Student: The target is Mediator of RNA polymerase II transcription subunit 9 from Steinernema carpocapsae: MNQDLTNCDRQLEQIRSSVLALLQAFEKGTGAEVKIRLRNVDAVFTEIRKRGAQMKDLENSEEHQHEKIESLKRRIEKKDAFLDLLNKS

The starting nanobody, numbered sequentially, is: QVQLVETGGGLVQAGGSLRLSCAASGSTFNIVEMGWFRQAPGKEREFVATIRLSDGKTYYADSVKGRFTISRDNGKNMVYLQMHSLKPEDTAIYYCAALDIYGLSSNSPFDYWGQGTQVTVSS

In silico complex, binder last:
Amino acid sequence: MNQDLTNCDRQLEQIRSSVLALLQAFEKGTGAEVKIRLRNVDAVFTEIRKRGAQMKDLENSEEHQHEKIESLKRRIEKKDAFLDLLNKS
Amino acid sequence: QVQLVETGGGLVQAGGSLRLSCAASGSTFNIVEMGWFRQAPGKEREFVATIRLSDGKTYYADSVKGRFTISRDNGKNMVYLQMHSLKPEDTAIYYCAALDIYGLSSNSPFDYWGQGTQVTVSS
Repeated sequence: MNQDLTNCDRQLEQIRSSVLALLQAFEKGTGAEVKIRLRNVDAVFTEIRKRGAQMKDLENSEEHQHEKIESLKRRIEKKDAFLDLLNKS
Repeated sequence: QVQLVETGGGLVQAGGSLRLSCAASGSTFNIVEMGWFRQAPGKEREFVATIRLSDGKTYYADSVKGRFTISRDNGKNMVYLQMHSLKPEDTAIYYCAALDIYGLSSNSPFDYWGQGTQVTVSS
């Protein structure tokens, strides 16, 4: 099982667990307990969205870096060829 | 696994001030919320304050609003509770707690807990 699938399963389980705890607090808890549980659900969702956005940005950055590396390789090849001509002269 | 260690507790006269510190160590990358709870002898554990590590937003129990301030350093491994205008009713063991994004505990609002630090406010 790859890392992304395992993380998705963990995220889904945490969401389920935090929502169940919130529902239990509505049923049997105090008002303060409800507020804390609601704040916890919000914190988990917010961080999951943030990490999802960061992963997408990282994937885009890897493609850009690869293109940049290939461009630099071509520049190096051209400079090496020019230097070879200078040495033969 | 995360370890939480509280420091800064002690004996103080009513009206005085204390600053509690909580150091988090271990696998802290997944910690999204940290806070303080307290427990006086013979009473249930009571919420005090929390802070969201991503944006610094705080939430306080009504009994401490205006007297206590929760904060964190920019490194995100330290959380503080600044206590002012202390009352004998604030006497308790103060616990640091942390919420893991992947925590599965439903019996407690937070996943990791420190050993606690004693705060005693004399009249």

All structures and binding effects here are computed estimates, untested by experiment.

In the binder's CDR3, I101 touches the target's Q14, E47 and I48, and Y102 touches target R10. Would I regret ordering I101F+Y102F?

Tutor: Not really; predicted binding is about unchanged. F101 reaches additional target residues, including V44 and R51, but loses the backbone hydrogen bond to Q14, perhaps an even trade. F102 still meets R10. The starting design remains the incumbent.

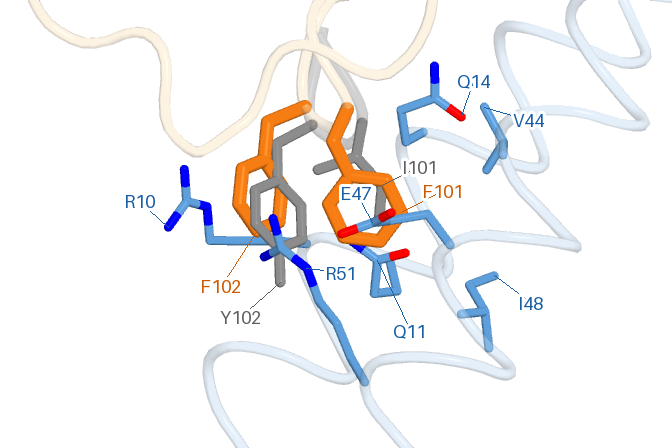
I101F+Y102F near target R10, Q14 and V44, with old side chains gray, new ones orange and target residues blue. Dashes in these pictures mark polar contacts in a single prediction; only those that persist from model to model count as bonds in the text.

Student: In CDR3, the backbones of G103 and S106 bond to target Q14 and R37 respectively, while L104 touches target E13. How does binding shift with G103L+L104I+S106L?

Tutor: Upward, in the prediction, making this the incumbent. L103 has no stable contact, I104 meets target S17 and S18, and L106 covers target L20 and A21 while its backbone bonds to Q24 and R37. Burying that hydrophobic patch plausibly helps, though no replacement is isolated.

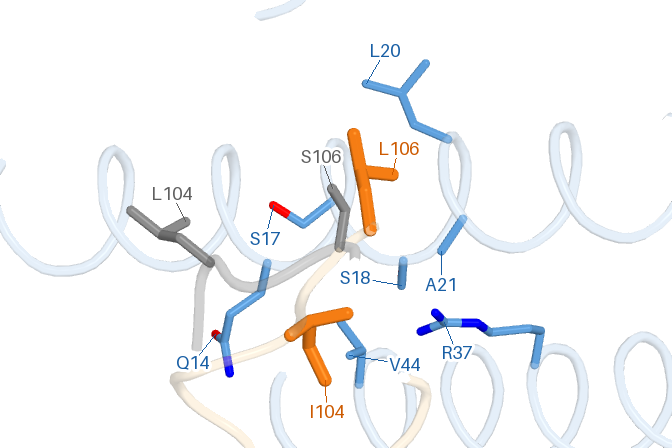
S106L+L104I beside target S17, S18, L20 and A21.

Student: CDR2's Y59 lies against target A32, K35, I36 and R39. In CDR3, S105's backbone bonds to target R37, which N107 only grazes. Is Y59R+S105W+N107Q tighter or looser than the incumbent?

Tutor: Much looser, by prediction, with no reliable docking arrangement. Arginine beside the target's positive K35 and R39 may be repelled, but the bulky tryptophan could also be responsible.

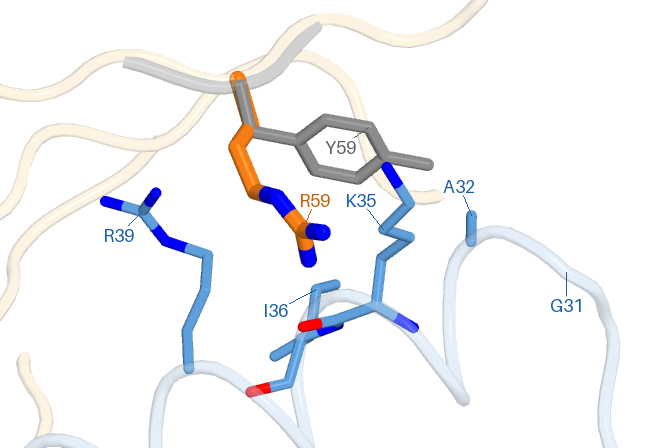
Y59R overlaid on the earlier pose, near target K35, I36 and R39.

Student: The binder's E33, in CDR1, forms a salt bridge with target R39, and I104 touches target S17 and S18. What is predicted for E33Q+I104L?

Tutor: Improvement, so both are carried forward. Q33 gives up the salt bridge but hydrogen-bonds to target N40 and touches A43. The restored L104 now meets target Q14, S17 and V44. Either the neutral amide or leucine's shape may fit better.

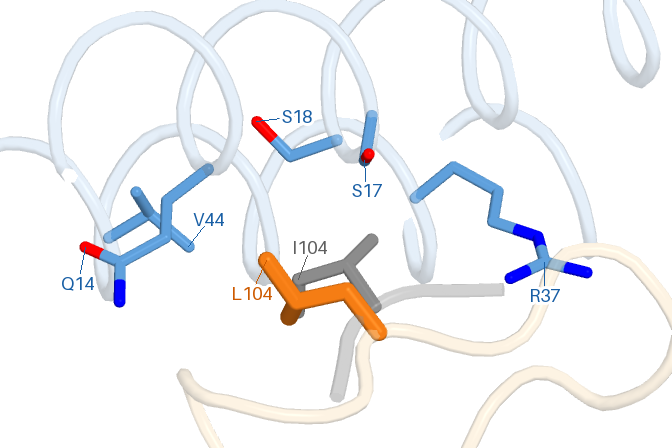
I104L among target Q14, S17 and V44.

Student: CDR1's V32 touches target E47, CDR2's S54 bonds through its backbone to target K50, and CDR3's L99 touches target N40. Would I regret V32T+S54R+L99W?

Tutor: Probably; predicted binding gets far worse, and the complex cannot be modelled with confidence. Tryptophan may crowd N40, or arginine may repel K50.

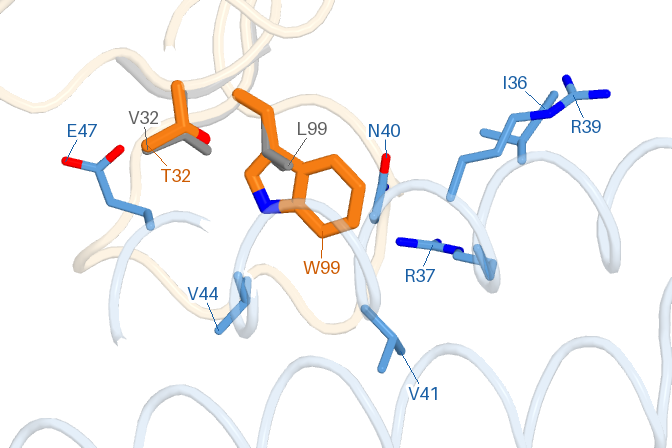
L99W+V32T overlaid on the earlier pose, near target N40, V44 and E47.

Student: I101 contacts target Q14, V44 and E47, while N107 skims target R37. Does binding shift with I101L+N107S?

Tutor: Not appreciably, in the model, so the incumbent stays. L101 keeps Q14 and V44 but leaves E47, and S107 remains peripheral. Similar hydrophobic bulk apparently suffices at 101.

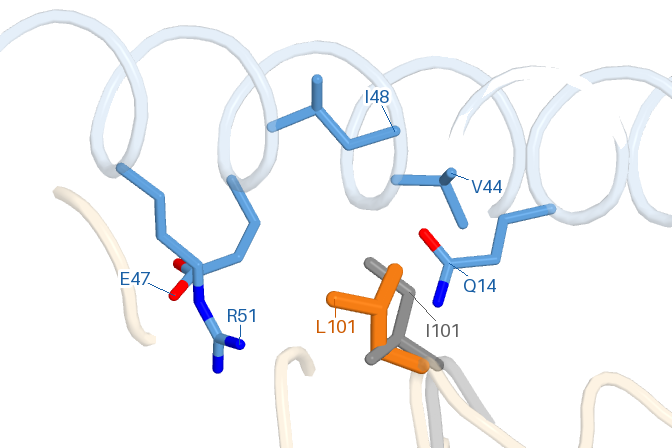
I101L near target Q14, V44 and E47.

Student: S54 bonds to target K50, I101 bonds to target Q14, and Y102 both leans on and hydrogen-bonds to target R10. Is S54N+I101L+Y102P tighter or looser?

Tutor: Far looser, the prediction says. N54 bonds to target E47 and touches K50, but L101 loses its Q14 bond and P102 abandons R10. Since I101L was tolerated before, I suspect proline, which removes the aromatic ring and constrains the loop.

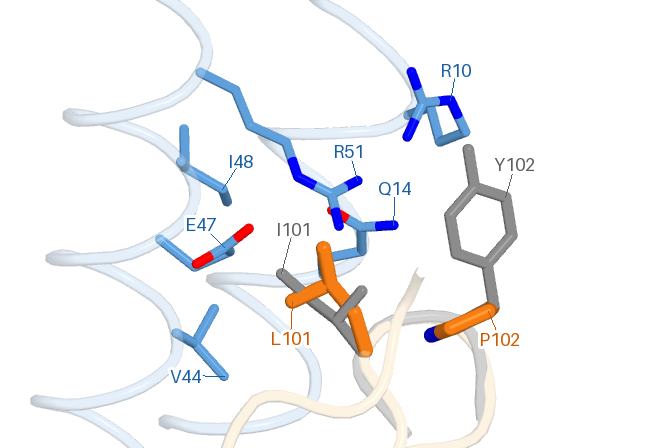
I101L+Y102P near target R10, Q14 and V44.

Student: V32 touches target E47, Y59 touches target R39, and the backbone of CDR3's P109 bonds to target N40. A verdict on V32T+Y59G+P109G?

Tutor: Decline, predicted to be steep, with no trustworthy binding geometry. The glycines remove an aromatic surface and a rigid proline, possibly loosening both loops. V32T also appeared in an earlier losing mutant, but never alone.

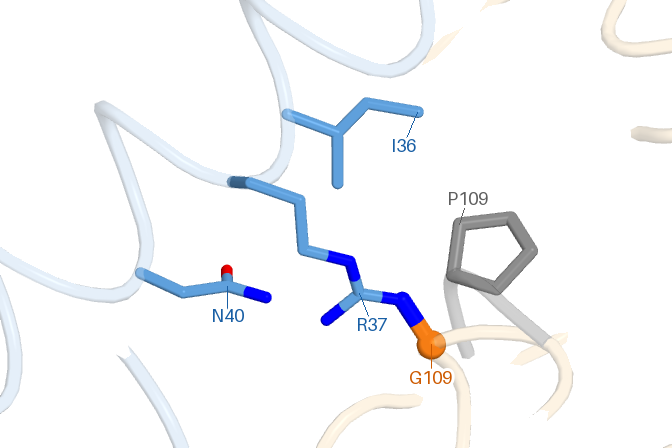
P109G beside target I36, R37 and N40.

Student: Q33 bonds to target N40 and touches A43, while the backbones of S54 and S105 bond to target K50 and R37. Would I regret Q33Y+S54P+S105P?

Tutor: Probably; computed binding is far worse, and the mutant finds no convincing placement. Prolines could distort those bonding backbones, and tyrosine may be too large at 33.

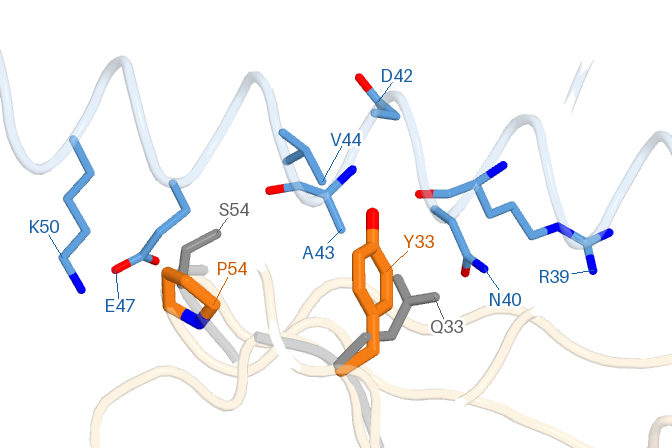
Q33Y+S54P overlaid on the earlier pose, near target N40, A43 and K50.

Student: CDR1's F29 rests on target R51 and bonds to it by its backbone. Y102 engages target R10, and P109 target N40. How does binding shift with F29Y+Y102W+P109T?

Tutor: The predicted level hardly moves, and the incumbent stands. The new rings still lie against their arginines, though the hydrogen bond to R10 goes. T109 keeps the N40 bond and adds target I36 and R37, so proline seems dispensable.

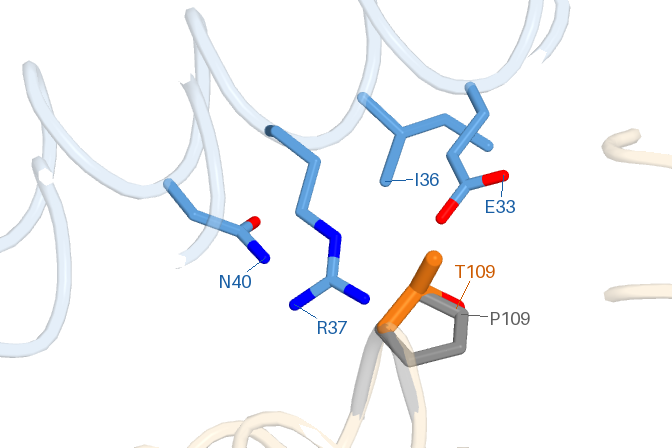
P109T beside target I36, R37 and N40.

Student: F29 sits on target R51, I101 on target Q14, V44 and E47, and Y102 on target R10. Tighter or looser with F29I+I101S+Y102R?

Tutor: Predicted to be much looser. I29 loses R51, S101 retains only its backbone bond to Q14, and R102 brings positive charge close to R10. Lost packing and repulsion probably combine.

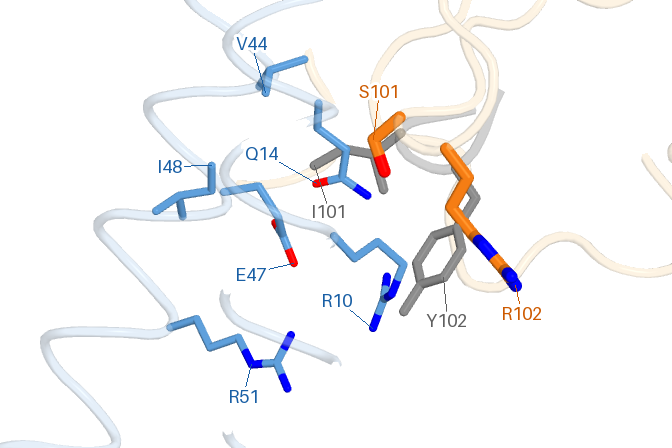
I101S+Y102R near target R10, Q14 and V44.

Student: CDR2's R52 forms a salt bridge with target D42 and touches A43 and T46. Y102 bonds to target R10, and S105 to target R37. A verdict on R52T+Y102E+S105D?

Tutor: Decline, as computed. E102 gains a salt bridge with R10 and a bond to target Q14. However, T52 keeps only A43, D105 loses its R37 bond, and the binder's Q33 releases target N40. The new charge pair apparently cannot cover those losses.

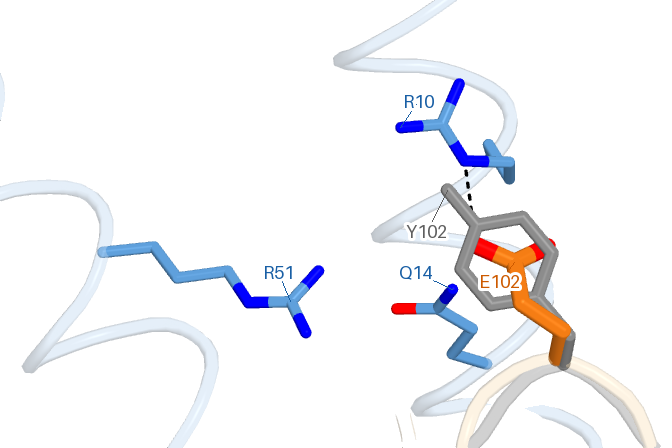
Y102E near target R10 and Q14.

Student: Q33 bonds to target N40, R52 pairs with target D42, and N107 brushes target R37. Would I regret Q33D+R52K+N107D?

Tutor: Probably; expected binding falls sharply, with no dependable bound structure. Lysine preserves the charge but may not reproduce arginine's geometry, and aspartate may be too short for N40.

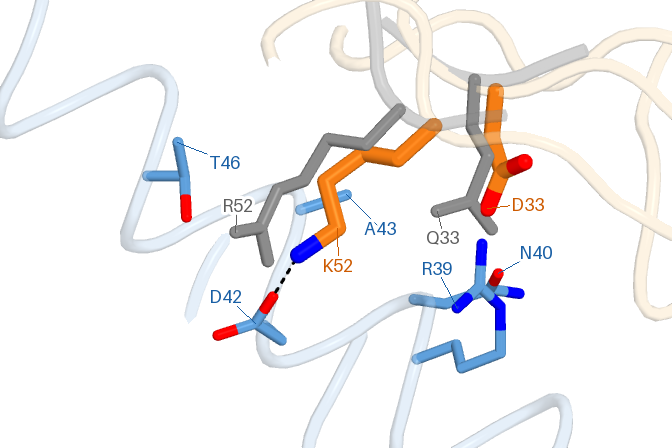
R52K+Q33D near target R39, N40 and D42.

Student: S54 bonds to target K50, L99 touches target N40, and S105 bonds to target R37. How does binding shift with S54G+L99Y+S105D?

Tutor: Far downward, by prediction. Y99 and D105 keep their partners, but G54 nearly leaves K50, and the binder's L104 loses target Q14 and V44. Perhaps the larger tyrosine displaces CDR3.

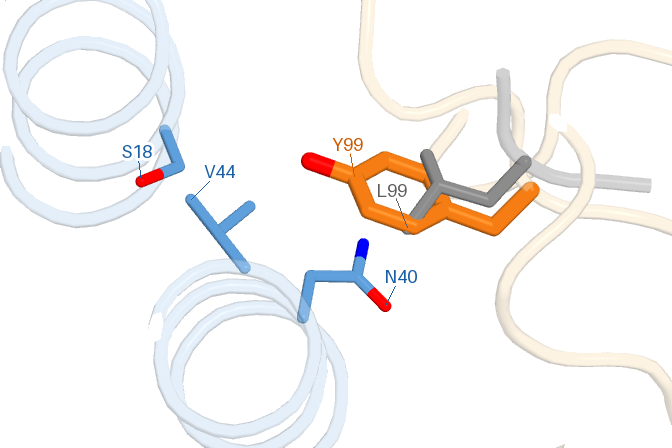
L99Y near target N40 and V44.

Student: F29 engages target R51, Y102 engages target R10, and CDR3's F110 lightly brushes target I36 and N40. Is F29V+Y102F+F110Y tighter or looser?

Tutor: Neither; modelled affinity roughly matches the incumbent, which stays. V29 keeps the backbone bond to R51, F102 still lies on R10, and Y110 remains marginal. The ring at 29 and the hydroxyl at 102 both look optional.

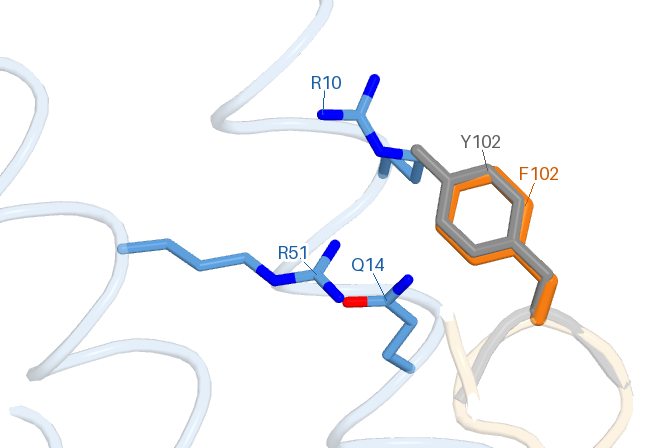
Y102F near target R10 and Q14.

Student: S105 and L106 both bond to target R37 through their backbones, and L106 covers target L20 and A21. A verdict on S105D+L106S?

Tutor: Decline, and a large predicted one. S106 keeps the backbone bond but uncovers the hydrophobic patch, D105 scarcely reaches R37, and the binder's L104 loses target Q14 and S17. This supports leucine at 106, although every mutant containing S105D has also fared worse.

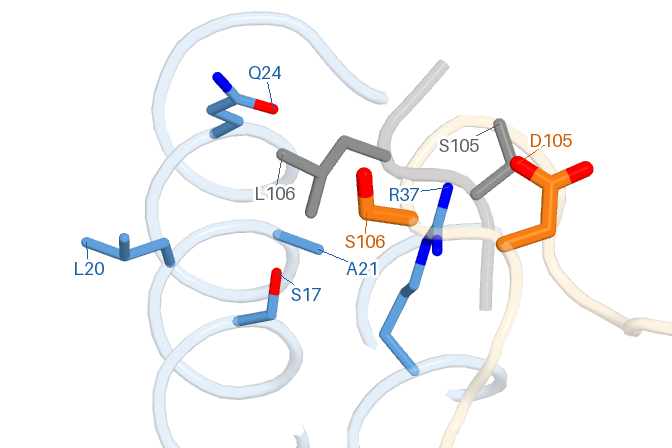
L106S+S105D near target L20, A21 and R37.

Student: V32 touches target E47, CDR2's L53 has no lasting contact, and I101 touches target Q14, V44 and E47. Would I regret V32I+L53S+I101L?

Tutor: No, predicted binding improves, giving a new incumbent. I32 spans target A43, V44 and E47, S53 grazes target K50, and L101 holds Q14 and V44. I101L made little difference alongside N107S, so isoleucine's extra nonpolar reach at 32 is a plausible cause, though L53S may contribute.

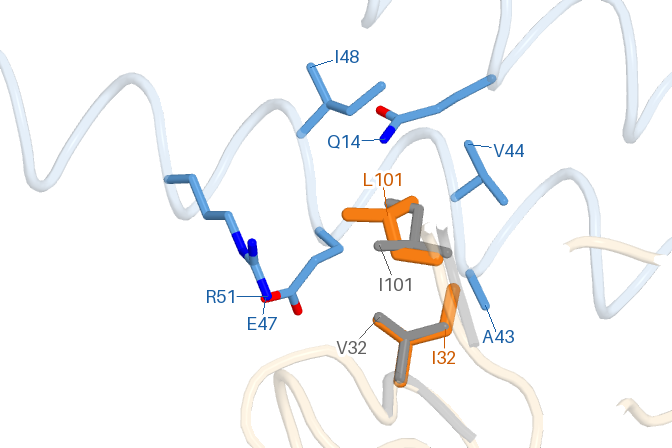
I101L+V32I near target Q14, A43, V44 and E47.

Student: I32 lies across target A43, V44 and E47, L106 covers target L20 and A21, and N107 skims target R37. How does binding shift with I32W+L106N+N107W?

Tutor: Steeply downward in the prediction, without a credible docked arrangement. Tryptophan may overfill the space at 32, while polar asparagine is poorly suited to the hydrophobic patch.

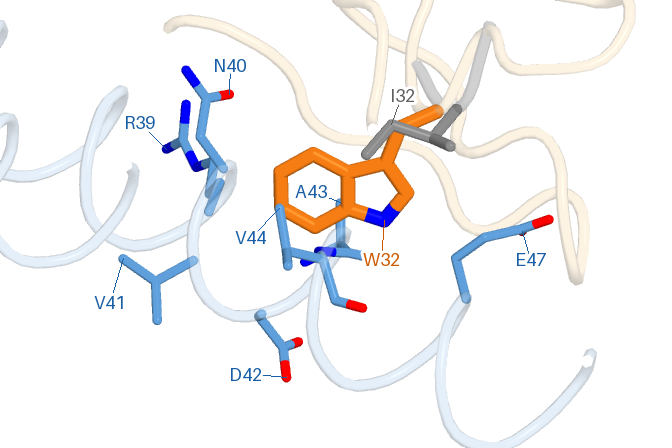
I32W overlaid on the earlier pose, near target A43, V44 and E47.

Student: F29 rests on target R51, and the backbone of CDR3's S108 bonds to target R37. Is F29W+S108Q tighter or looser?

Tutor: Neither; predicted affinity is about the same, so the incumbent stays. W29 no longer lies against R51, but both backbone bonds survive, which may explain the tolerance.

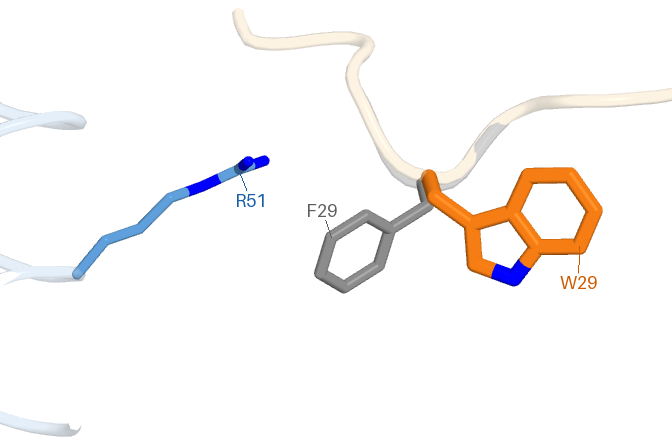
F29W beside target R51.

Student: Which design comes out best overall?

Tutor: The incumbent, carrying V32I+E33Q+L53S+I101L+G103L+S106L. Its predicted binding is far better than the start's, with moderate confidence in the interface.

Its sequence is: QVQLVETGGGLVQAGGSLRLSCAASGSTFNIIQMGWFRQAPGKEREFVATIRSSDGKTYYADSVKGRFTISRDNGKNMVYLQMHSLKPEDTAIYYCAALDLYLLSLNSPFDYWGQGTQVTVSS

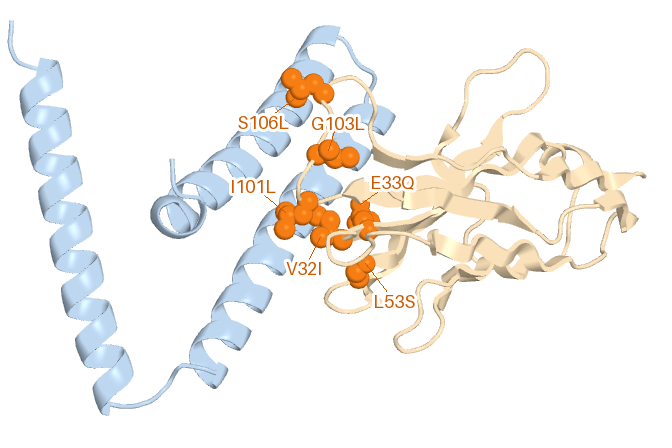
The final complex, with the target pale blue, the binder pale orange and changed side chains as orange spheres.

Student: What does this target want from a binder?

Tutor: The predictions favor medium-sized hydrophobic side chains against its helices: binder I32 on target A43 and V44, L101 and L104 on target Q14 and V44, and L106 on target L20 and A21. Around these, they favor binder Q33 bonding to target N40, R52 pairing with target D42, and aromatic rings at binder 59 and 102 against target R39 and R10. Backbone bonds to target R37, N40, K50 and R51 seem worth preserving, while binder positions 29 and 109 accept some variety.

They disfavor large aromatics at binder 32, 33 and 99, polar residues at 101 and 106, aspartate at 105, new prolines in the contacting loops, and positive charges facing the target's arginines and lysines. Because the replacements came in groups, each of these preferences remains an inference.